User: The target is a bacterial KTSC domain-containing protein: MTNWTESPESSNITRFGYDEASQVLFVEFKNGSVYQYFDVPSTLFEQMKAAPSKGGFLAQNIKGTYRYART

The starting antibody Fv, numbered sequentially along its heavy (HC) and light (LC) chains, is: VH: QVELVQSGAEVKKPGESLKISCKGSGYNFDDGVLGWVRQAPGKGLEWMGIILPYSGDTRYSPSFQGQVTISADKSISTAYLQWSSLKASDTAMYYCATEILNGLAFDYWGQGTLVTVSS VL: DIALTQPASVSGSPGQSITISCTGTSSDVGAGFEVSWYQQHPGKAPKLMIYDVDFRASGVSNRFSGSKSGNTASLTISGLQAEDEADYYCSSWDRSLKVSVFGGGTKLTVL

Folding the sequences together gives this model.
Amino acid sequence: MTNWTESPESSNITRFGYDEASQVLFVEFKNGSVYQYFDVPSTLFEQMKAAPSKGGFLAQNIKGTYRYART
Amino acid sequence: QVELVQSGAEVKKPGESLKISCKGSGYNFDDGVLGWVRQAPGKGLEWMGIILPYSGDTRYSPSFQGQVTISADKSISTAYLQWSSLKASDTAMYYCATEILNGLAFDYWGQGTLVTVSS
Amino acid sequence: DIALTQPASVSGSPGQSITISCTGTSSDVGAGFEVSWYQQHPGKAPKLMIYDVDFRASGVSNRFSGSKSGNTASLTISGLQAEDEADYYCSSWDRSLKVSVFGGGTKLTVL
């Protein structure tokens, strides 16, 4: 039941979503792969929605910090 | 199509300053992470550091912290690697590379800039 | 001067399989899935082959596969071909230091 946010201007992210109950950030990349980032606070998701670059925000705040899995 | 084009080869003397460039095209520069990789002649790859053009934040390998400066000008989609005082041991091929999609892996590479530092 | 440990060289005959190891620590190879492999032919820029431990980059043959156990990652090349002769580097993100590190590199010779 993930509500997706589209990011058509991003060079690398197609859309992303968040499940507050599980604290999982879902990211779909332009190559079609979907990643789950675990234990992401909802405040980071809200900040990502407001970020002028979704790819830049992901690199700054999520990549290399939070554990992830591919789906 | 993502492309990274680096500035041309340099021949310098010890003690001189240098700033080399890497221009990206085919993607939104702010969406990626741009890194610099050194390869001394006949040697392996060394991860020097990255810049996140989104914020200007930089991260350096401990081996290169304080030895070089990484910067970017996102208005022209260009990253830089800079020395204030070159040493002969800085002689190497320098690659820029970007991570765009995932995994903190460098998926696109520049052609390299050969820097030769000799007296 | 920090490098992941790789064998200096490996060799194999055409059609064989070979494996290249990459040993790090619990803060890099052992910490997450940010492990990648690069191929470099003489005089060329490196090319990404494998990322996220076992995911092939676009256009990379399925003869290339990756895996990881504990602090050691592995690149396996099956059906070895002459064009596979190159240098191979692993790389891993270090979650403690927030930097990446390359392995020392492995020269693959196809005999």

Advisor: All structures and binding effects here are computed, not measured.

User: Would tryptophan in place of HC Leu101 and alanine in place of LC Asp52 change binding from the starting design, our incumbent?

Advisor: Yes, predicted binding is weaker. Tryptophan keeps leucine's packing against target Asn12 and Asn31 and adds Phe29. Alanine loses aspartate's hydrogen bonds to target Tyr35 and Tyr68, which may outweigh that addition.

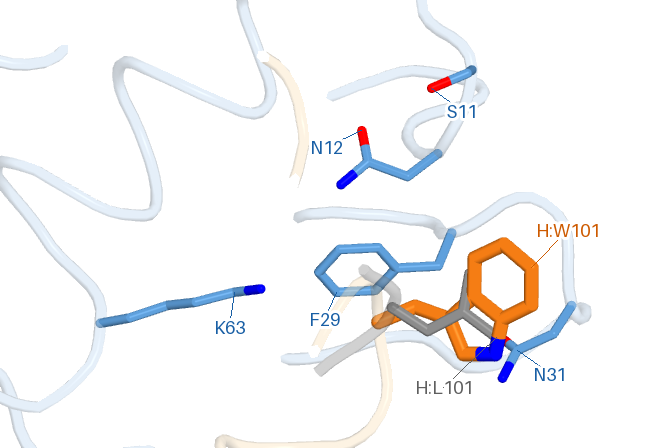
Tryptophan (orange) in place of HC Leu101 (gray), near target Asn12, Phe29 and Asn31 (blue). Each close-up shows one of several predicted models, with close polar atoms joined by dashes; the text follows the consensus of the predictions, so the two can differ.

User: Is the mutant with phenylalanine in place of LC Glu34 and methionine in place of LC Asp52 a stronger binder?

Advisor: No, it is predicted to be far weaker. Both original residues lie against target Tyr68, and methionine cannot reproduce aspartate's hydrogen bonds. The mutant has no reliable placement, so its contacts are unknown.

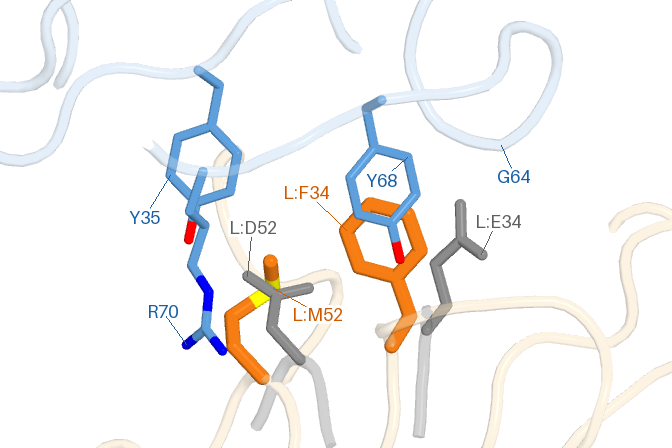
Phenylalanine and methionine in place of LC Glu34 and Asp52, near target Tyr35 and Tyr68.

User: True or false: lysine in place of HC Asn28 and glutamine in place of HC Asp31 weaken binding.

Advisor: True, modelled binding becomes much weaker. HC Asn28 bonds to target Ser11 through its backbone, while HC Asp31 hydrogen-bonds to target Ser11 and Ser53. Glutamine may fit that network poorly, though the new arrangement is uncertain.

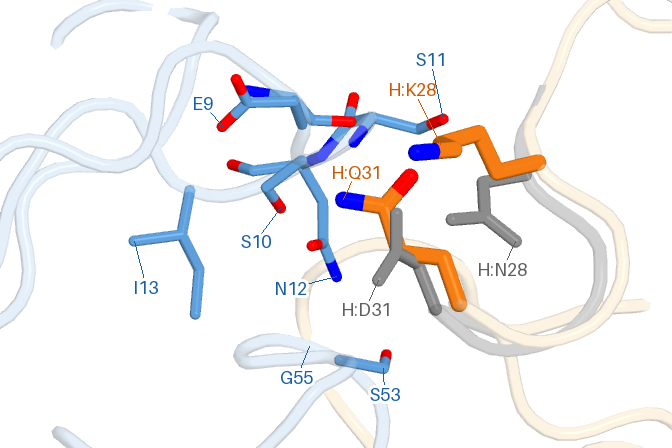
Lysine and glutamine in place of HC Asn28 and Asp31, overlaid on the incumbent's pose near target Ser11 and Ser53.

User: Gain, loss or no change from glutamine in place of HC Tyr54 and histidine in place of LC Phe33?

Advisor: A large predicted loss. Tyrosine covers target Pro52, Ser53, Gly56 and Phe57, whereas glutamine retains only Ser53. Histidine preserves the contacts with target Tyr68, but hydrogen bonds elsewhere to target Asn12, Gln60 and Tyr66 disappear.

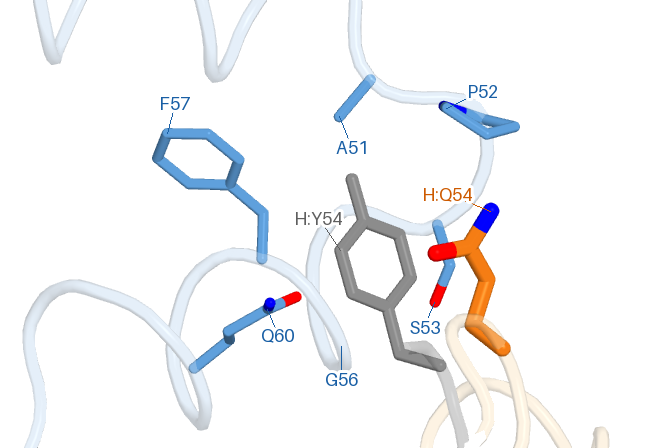
Glutamine in place of HC Tyr54, near target Pro52, Ser53 and Phe57.

User: Is binding diminished with phenylalanine in place of HC Asn28 and aspartate in place of HC Glu99?

Advisor: No, predicted binding is about the same, and the incumbent stays. Phenylalanine keeps the backbone hydrogen bond to target Ser11, which needs no particular side chain. The shorter aspartate loses packing against target Lys63 but retains the salt bridge.

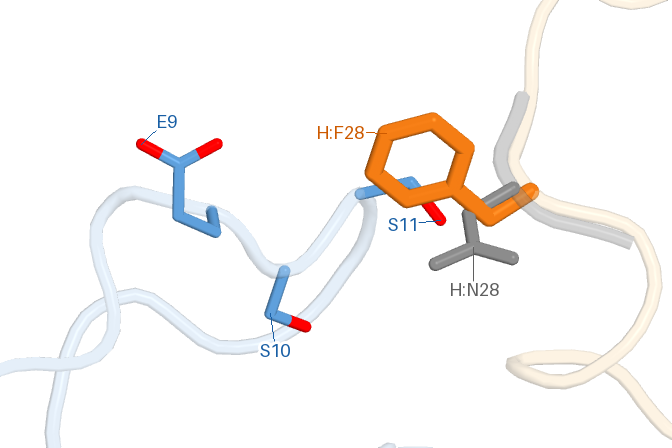
Phenylalanine in place of HC Asn28, near target Glu9, Ser10 and Ser11.

User: Would histidine in place of HC Asp31 and glutamine in place of LC Arg95 alter binding?

Advisor: Yes, it is expected to be far weaker. The substitutions put at risk aspartate's serine contacts and arginine's hydrogen bonds to the backbone of target Thr65 and Tyr66. No dependable pose shows what survives.

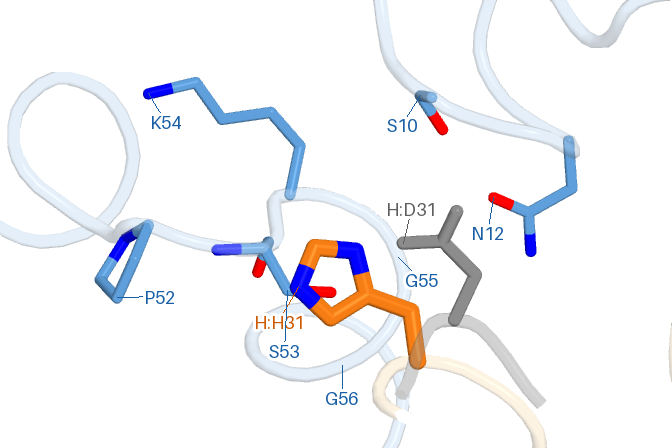
Histidine in place of HC Asp31, overlaid on the incumbent's pose near target Asn12 and Ser53.

User: Do leucine in place of HC Asp31 and phenylalanine in place of HC Asn102 make a stronger binder?

Advisor: No, a much weaker one is predicted. Neither new side chain can supply the original hydrogen bonds, from aspartate to target Ser11 and Ser53 or from asparagine to target Tyr35. Where they settle is unclear.

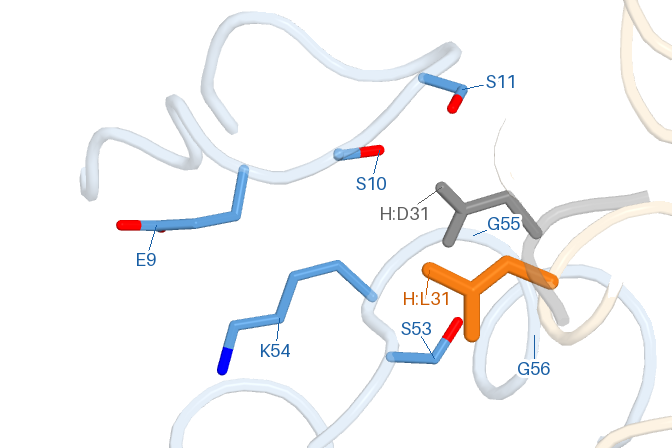
Leucine in place of HC Asp31, overlaid on the incumbent's pose near target Ser11 and Ser53.

User: True or false: arginine in place of HC Asp31 and glycine in place of LC Arg95 weaken binding.

Advisor: True, computed binding falls steeply. A long cation replaces a short acid, and glycine removes the side chain lying against target Gly64. Without a trustworthy pose, either could be responsible.

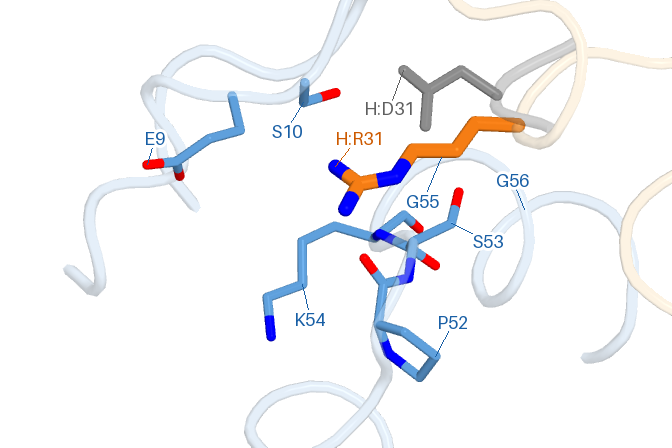
Arginine in place of HC Asp31, overlaid on the incumbent's pose near target Ser53 and Lys54.

User: Gain, loss or no change from serine in place of HC Asp57 and glutamate in place of LC Asp52?

Advisor: A predicted loss. Serine gives up the hydrogen bond to target Gln60. Glutamate reaches target Arg70 and still bonds to Tyr68, but no longer to Tyr35, suggesting that length matters as well as charge.

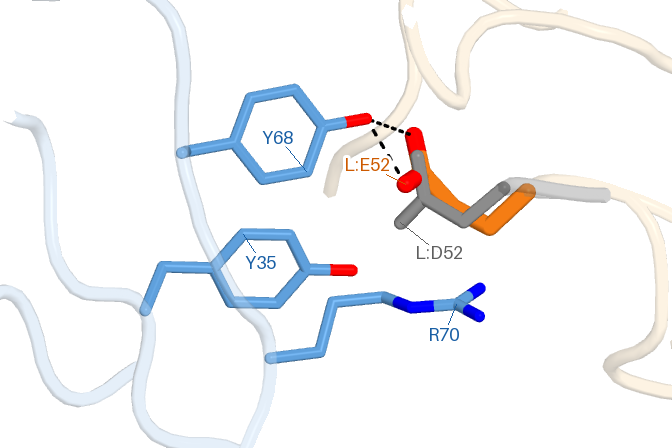
Glutamate in place of LC Asp52, near target Tyr35, Tyr68 and Arg70.

User: Is binding diminished with arginine in place of HC Asp31 and isoleucine in place of HC Leu104?

Advisor: Yes, predicted binding is greatly diminished. Leucine originally rests against target Lys63, and the mutant's contacts cannot be assigned. Every mutant lacking HC Asp31 fares much worse, which implicates that residue, although it never changes alone.

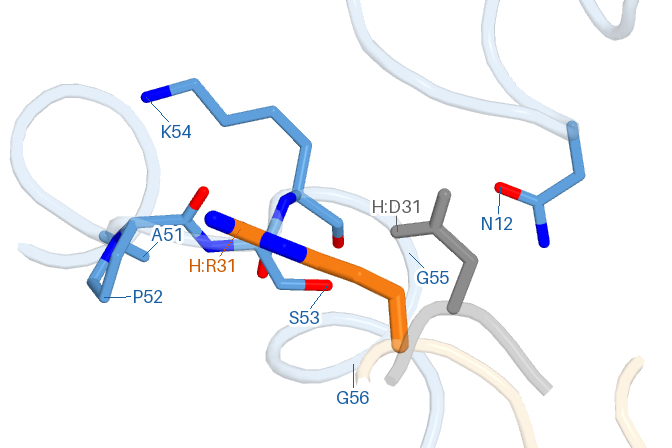
Arginine in place of HC Asp31, overlaid on the incumbent's pose near target Asn12 and Ser53.

User: Would leucine in place of HC Ile100 and proline in place of HC Asn102 make any difference?

Advisor: Yes, modelled binding is stronger, and this mutant becomes the incumbent. Leucine keeps the contacts with target Asn12. Proline still nestles against target Phe29 and Tyr35, though the hydrogen bond to Tyr35 goes, while LC Tyr51 gains one to target Asn31. Proline's nonpolar ring may suit this aromatic patch and stiffen the loop.

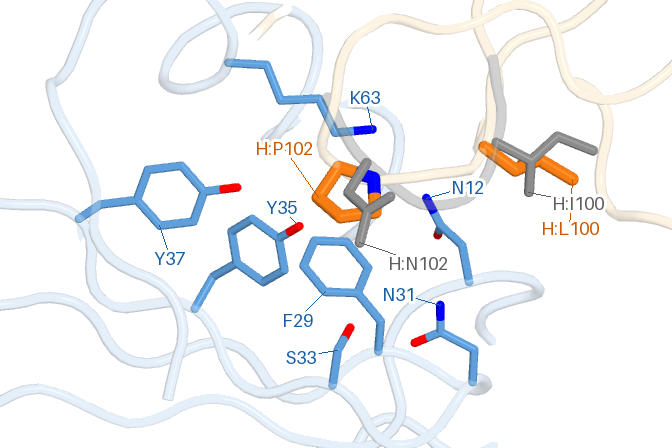
Leucine and proline in place of HC Ile100 and Asn102, near target Asn12, Phe29 and Tyr35.

User: Is the mutant with isoleucine in place of HC Val33 and asparagine in place of HC Glu99 a stronger binder?

Advisor: Yes, it is predicted to be stronger and takes over as incumbent. Isoleucine packs against target Ala59, which valine only grazes. Asparagine hydrogen-bonds to target Lys63, which glutamate scarcely reaches in the previous incumbent, and the HC Gly103 backbone bonds to that lysine too. Either closer fit could contribute.

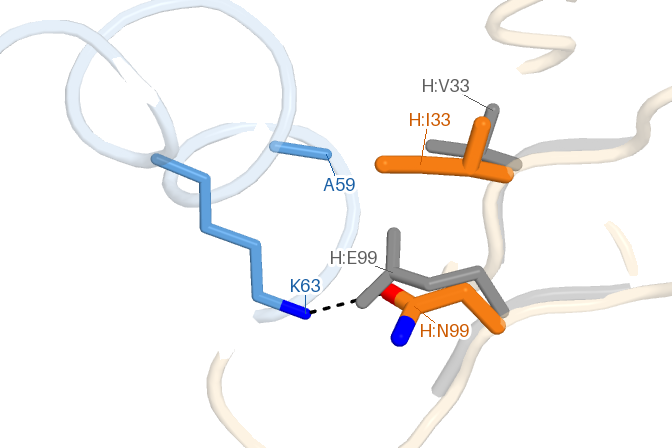
Isoleucine and asparagine in place of HC Val33 and Glu99, near target Ala59 and Lys63.

User: True or false: glutamate in place of LC Phe33 and aspartate in place of LC Tyr51 weaken binding.

Advisor: False; computed binding barely shifts, so the incumbent stays. Phenylalanine has no persistent contact by now, and glutamate only brushes target Arg67 and Tyr68. Tyrosine's hydrogen bond to target Asn31 goes, perhaps offset by LC Phe55 packing there.

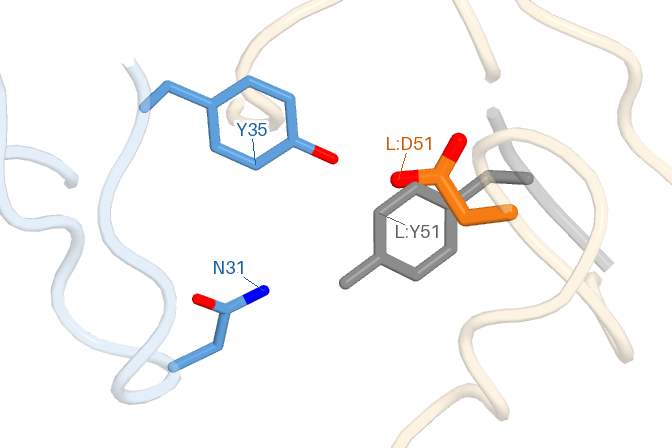
Aspartate in place of LC Tyr51, near target Asn31 and Tyr35.

User: Gain, loss or no change from leucine in place of HC Asp30 and tryptophan in place of HC Leu100?

Advisor: A large modelled loss. Tryptophan adds packing against target Ser11, but leucine loses a backbone hydrogen bond to target Gly56, and bonds elsewhere to target Asn31, Gly55 and Lys63 vanish. The extra bulk may displace neighbouring loops.

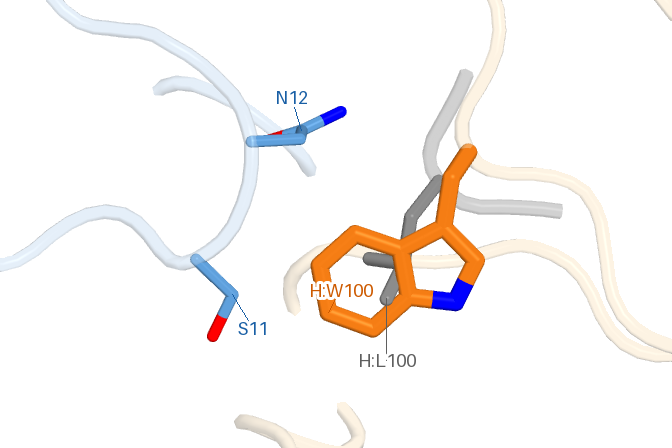
Tryptophan in place of HC Leu100, near target Ser11 and Asn12.

User: Is binding diminished with tyrosine in place of HC Leu52 and glutamate in place of HC Tyr54?

Advisor: No, predicted binding is enhanced, making this the incumbent. The new tyrosine lies against target Ala59 and Gln60, as leucine does, perhaps covering them more fully. Glutamate keeps target Pro52 but loses Ser53, Gly56 and Phe57, so the contacts do not readily explain the gain.

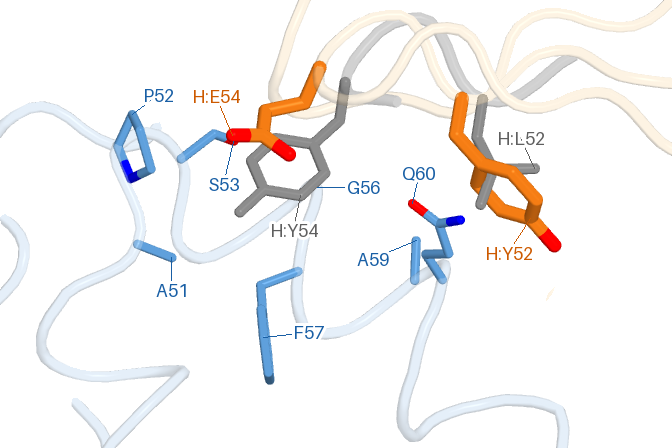
Tyrosine and glutamate in place of HC Leu52 and Tyr54, near target Pro52, Ala59 and Gln60.

User: Would leucines in place of LC Phe33 and LC Phe55 change binding?

Advisor: No, essentially no change is predicted, and the incumbent stands. LC position 33 hardly engages the target either way. LC Leu55 loses target Tyr35 but stays against Arg70, so the aromatic ring seems dispensable.

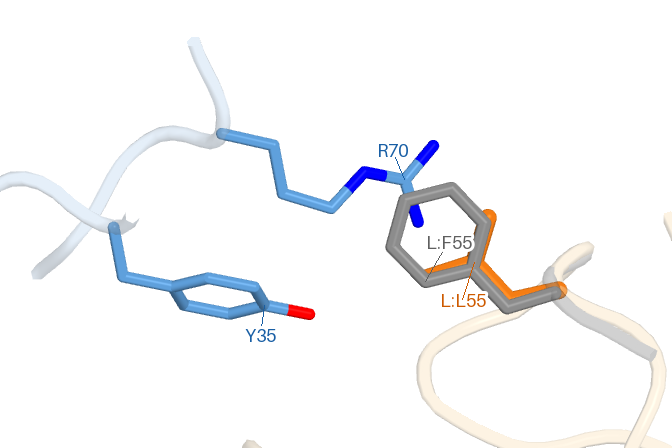
Leucine in place of LC Phe55, near target Tyr35 and Arg70.

User: Do proline in place of HC Leu101 and glycine in place of LC Arg95 make a stronger binder?

Advisor: No, expected binding is weaker, so neither is kept. Proline preserves the backbone hydrogen bond to target Lys63. Glycine loses arginine's packing against target Thr65, and HC Asp31 loses a hydrogen bond to target Ser11. Either loss may contribute.

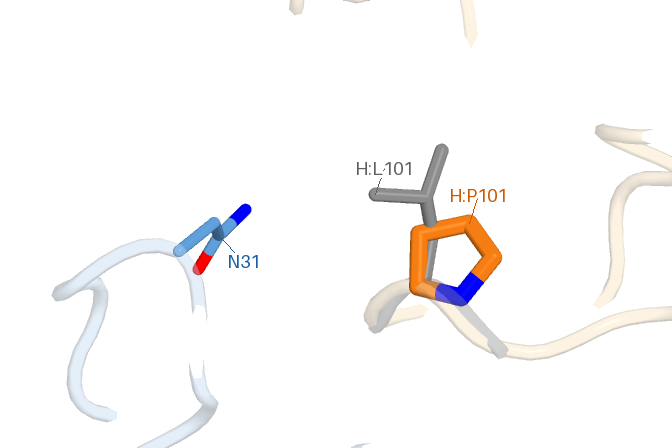
Proline in place of HC Leu101, near target Asn31.

User: Which design is best overall?

Advisor: The incumbent, carrying HC Ile33, Tyr52, Glu54, Asn99, Leu100 and Pro102 with an unchanged LC, is predicted to bind far more strongly than the start.

Its sequence is: VH: QVELVQSGAEVKKPGESLKISCKGSGYNFDDGILGWVRQAPGKGLEWMGIIYPESGDTRYSPSFQGQVTISADKSISTAYLQWSSLKASDTAMYYCATNLLPGLAFDYWGQGTLVTVSS VL: DIALTQPASVSGSPGQSITISCTGTSSDVGAGFEVSWYQQHPGKAPKLMIYDVDFRASGVSNRFSGSKSGNTASLTISGLQAEDEADYYCSSWDRSLKVSVFGGGTKLTVL

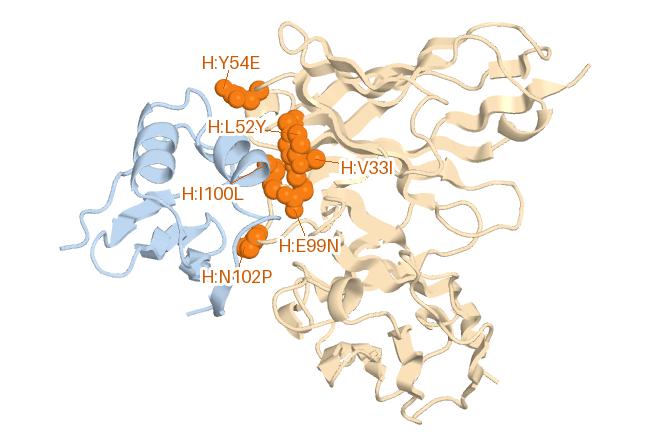
The final complex, with the target pale blue, the binder pale orange and the substituted side chains as orange spheres.

User: What does this target want from a binder?

Advisor: The substitutions come in pairs, so individual preferences are inferences. The predictions favor two short acidic anchors: HC Asp31 at target Ser11 and Ser53, and LC Asp52 at target Tyr35, Tyr68 and Arg70.

Around these, they favor hydrophobic or aromatic packing from HC Ile33 and Tyr52 near target Ala59, the latter paired with HC Glu54. They also favor a medium-sized HC Leu100 at target Asn12, a compact HC Pro102 against target Phe29 and Tyr35, a hydrogen-bonding HC Asn99 at target Lys63, and the long LC Arg95 beside target Thr65.

HC position 28 and LC positions 33 and 55 appear more tolerant. The predictions argue against replacing either anchor, shortening LC Arg95, or adding bulk, such as tryptophan at HC position 100, at the expense of surrounding hydrogen bonds.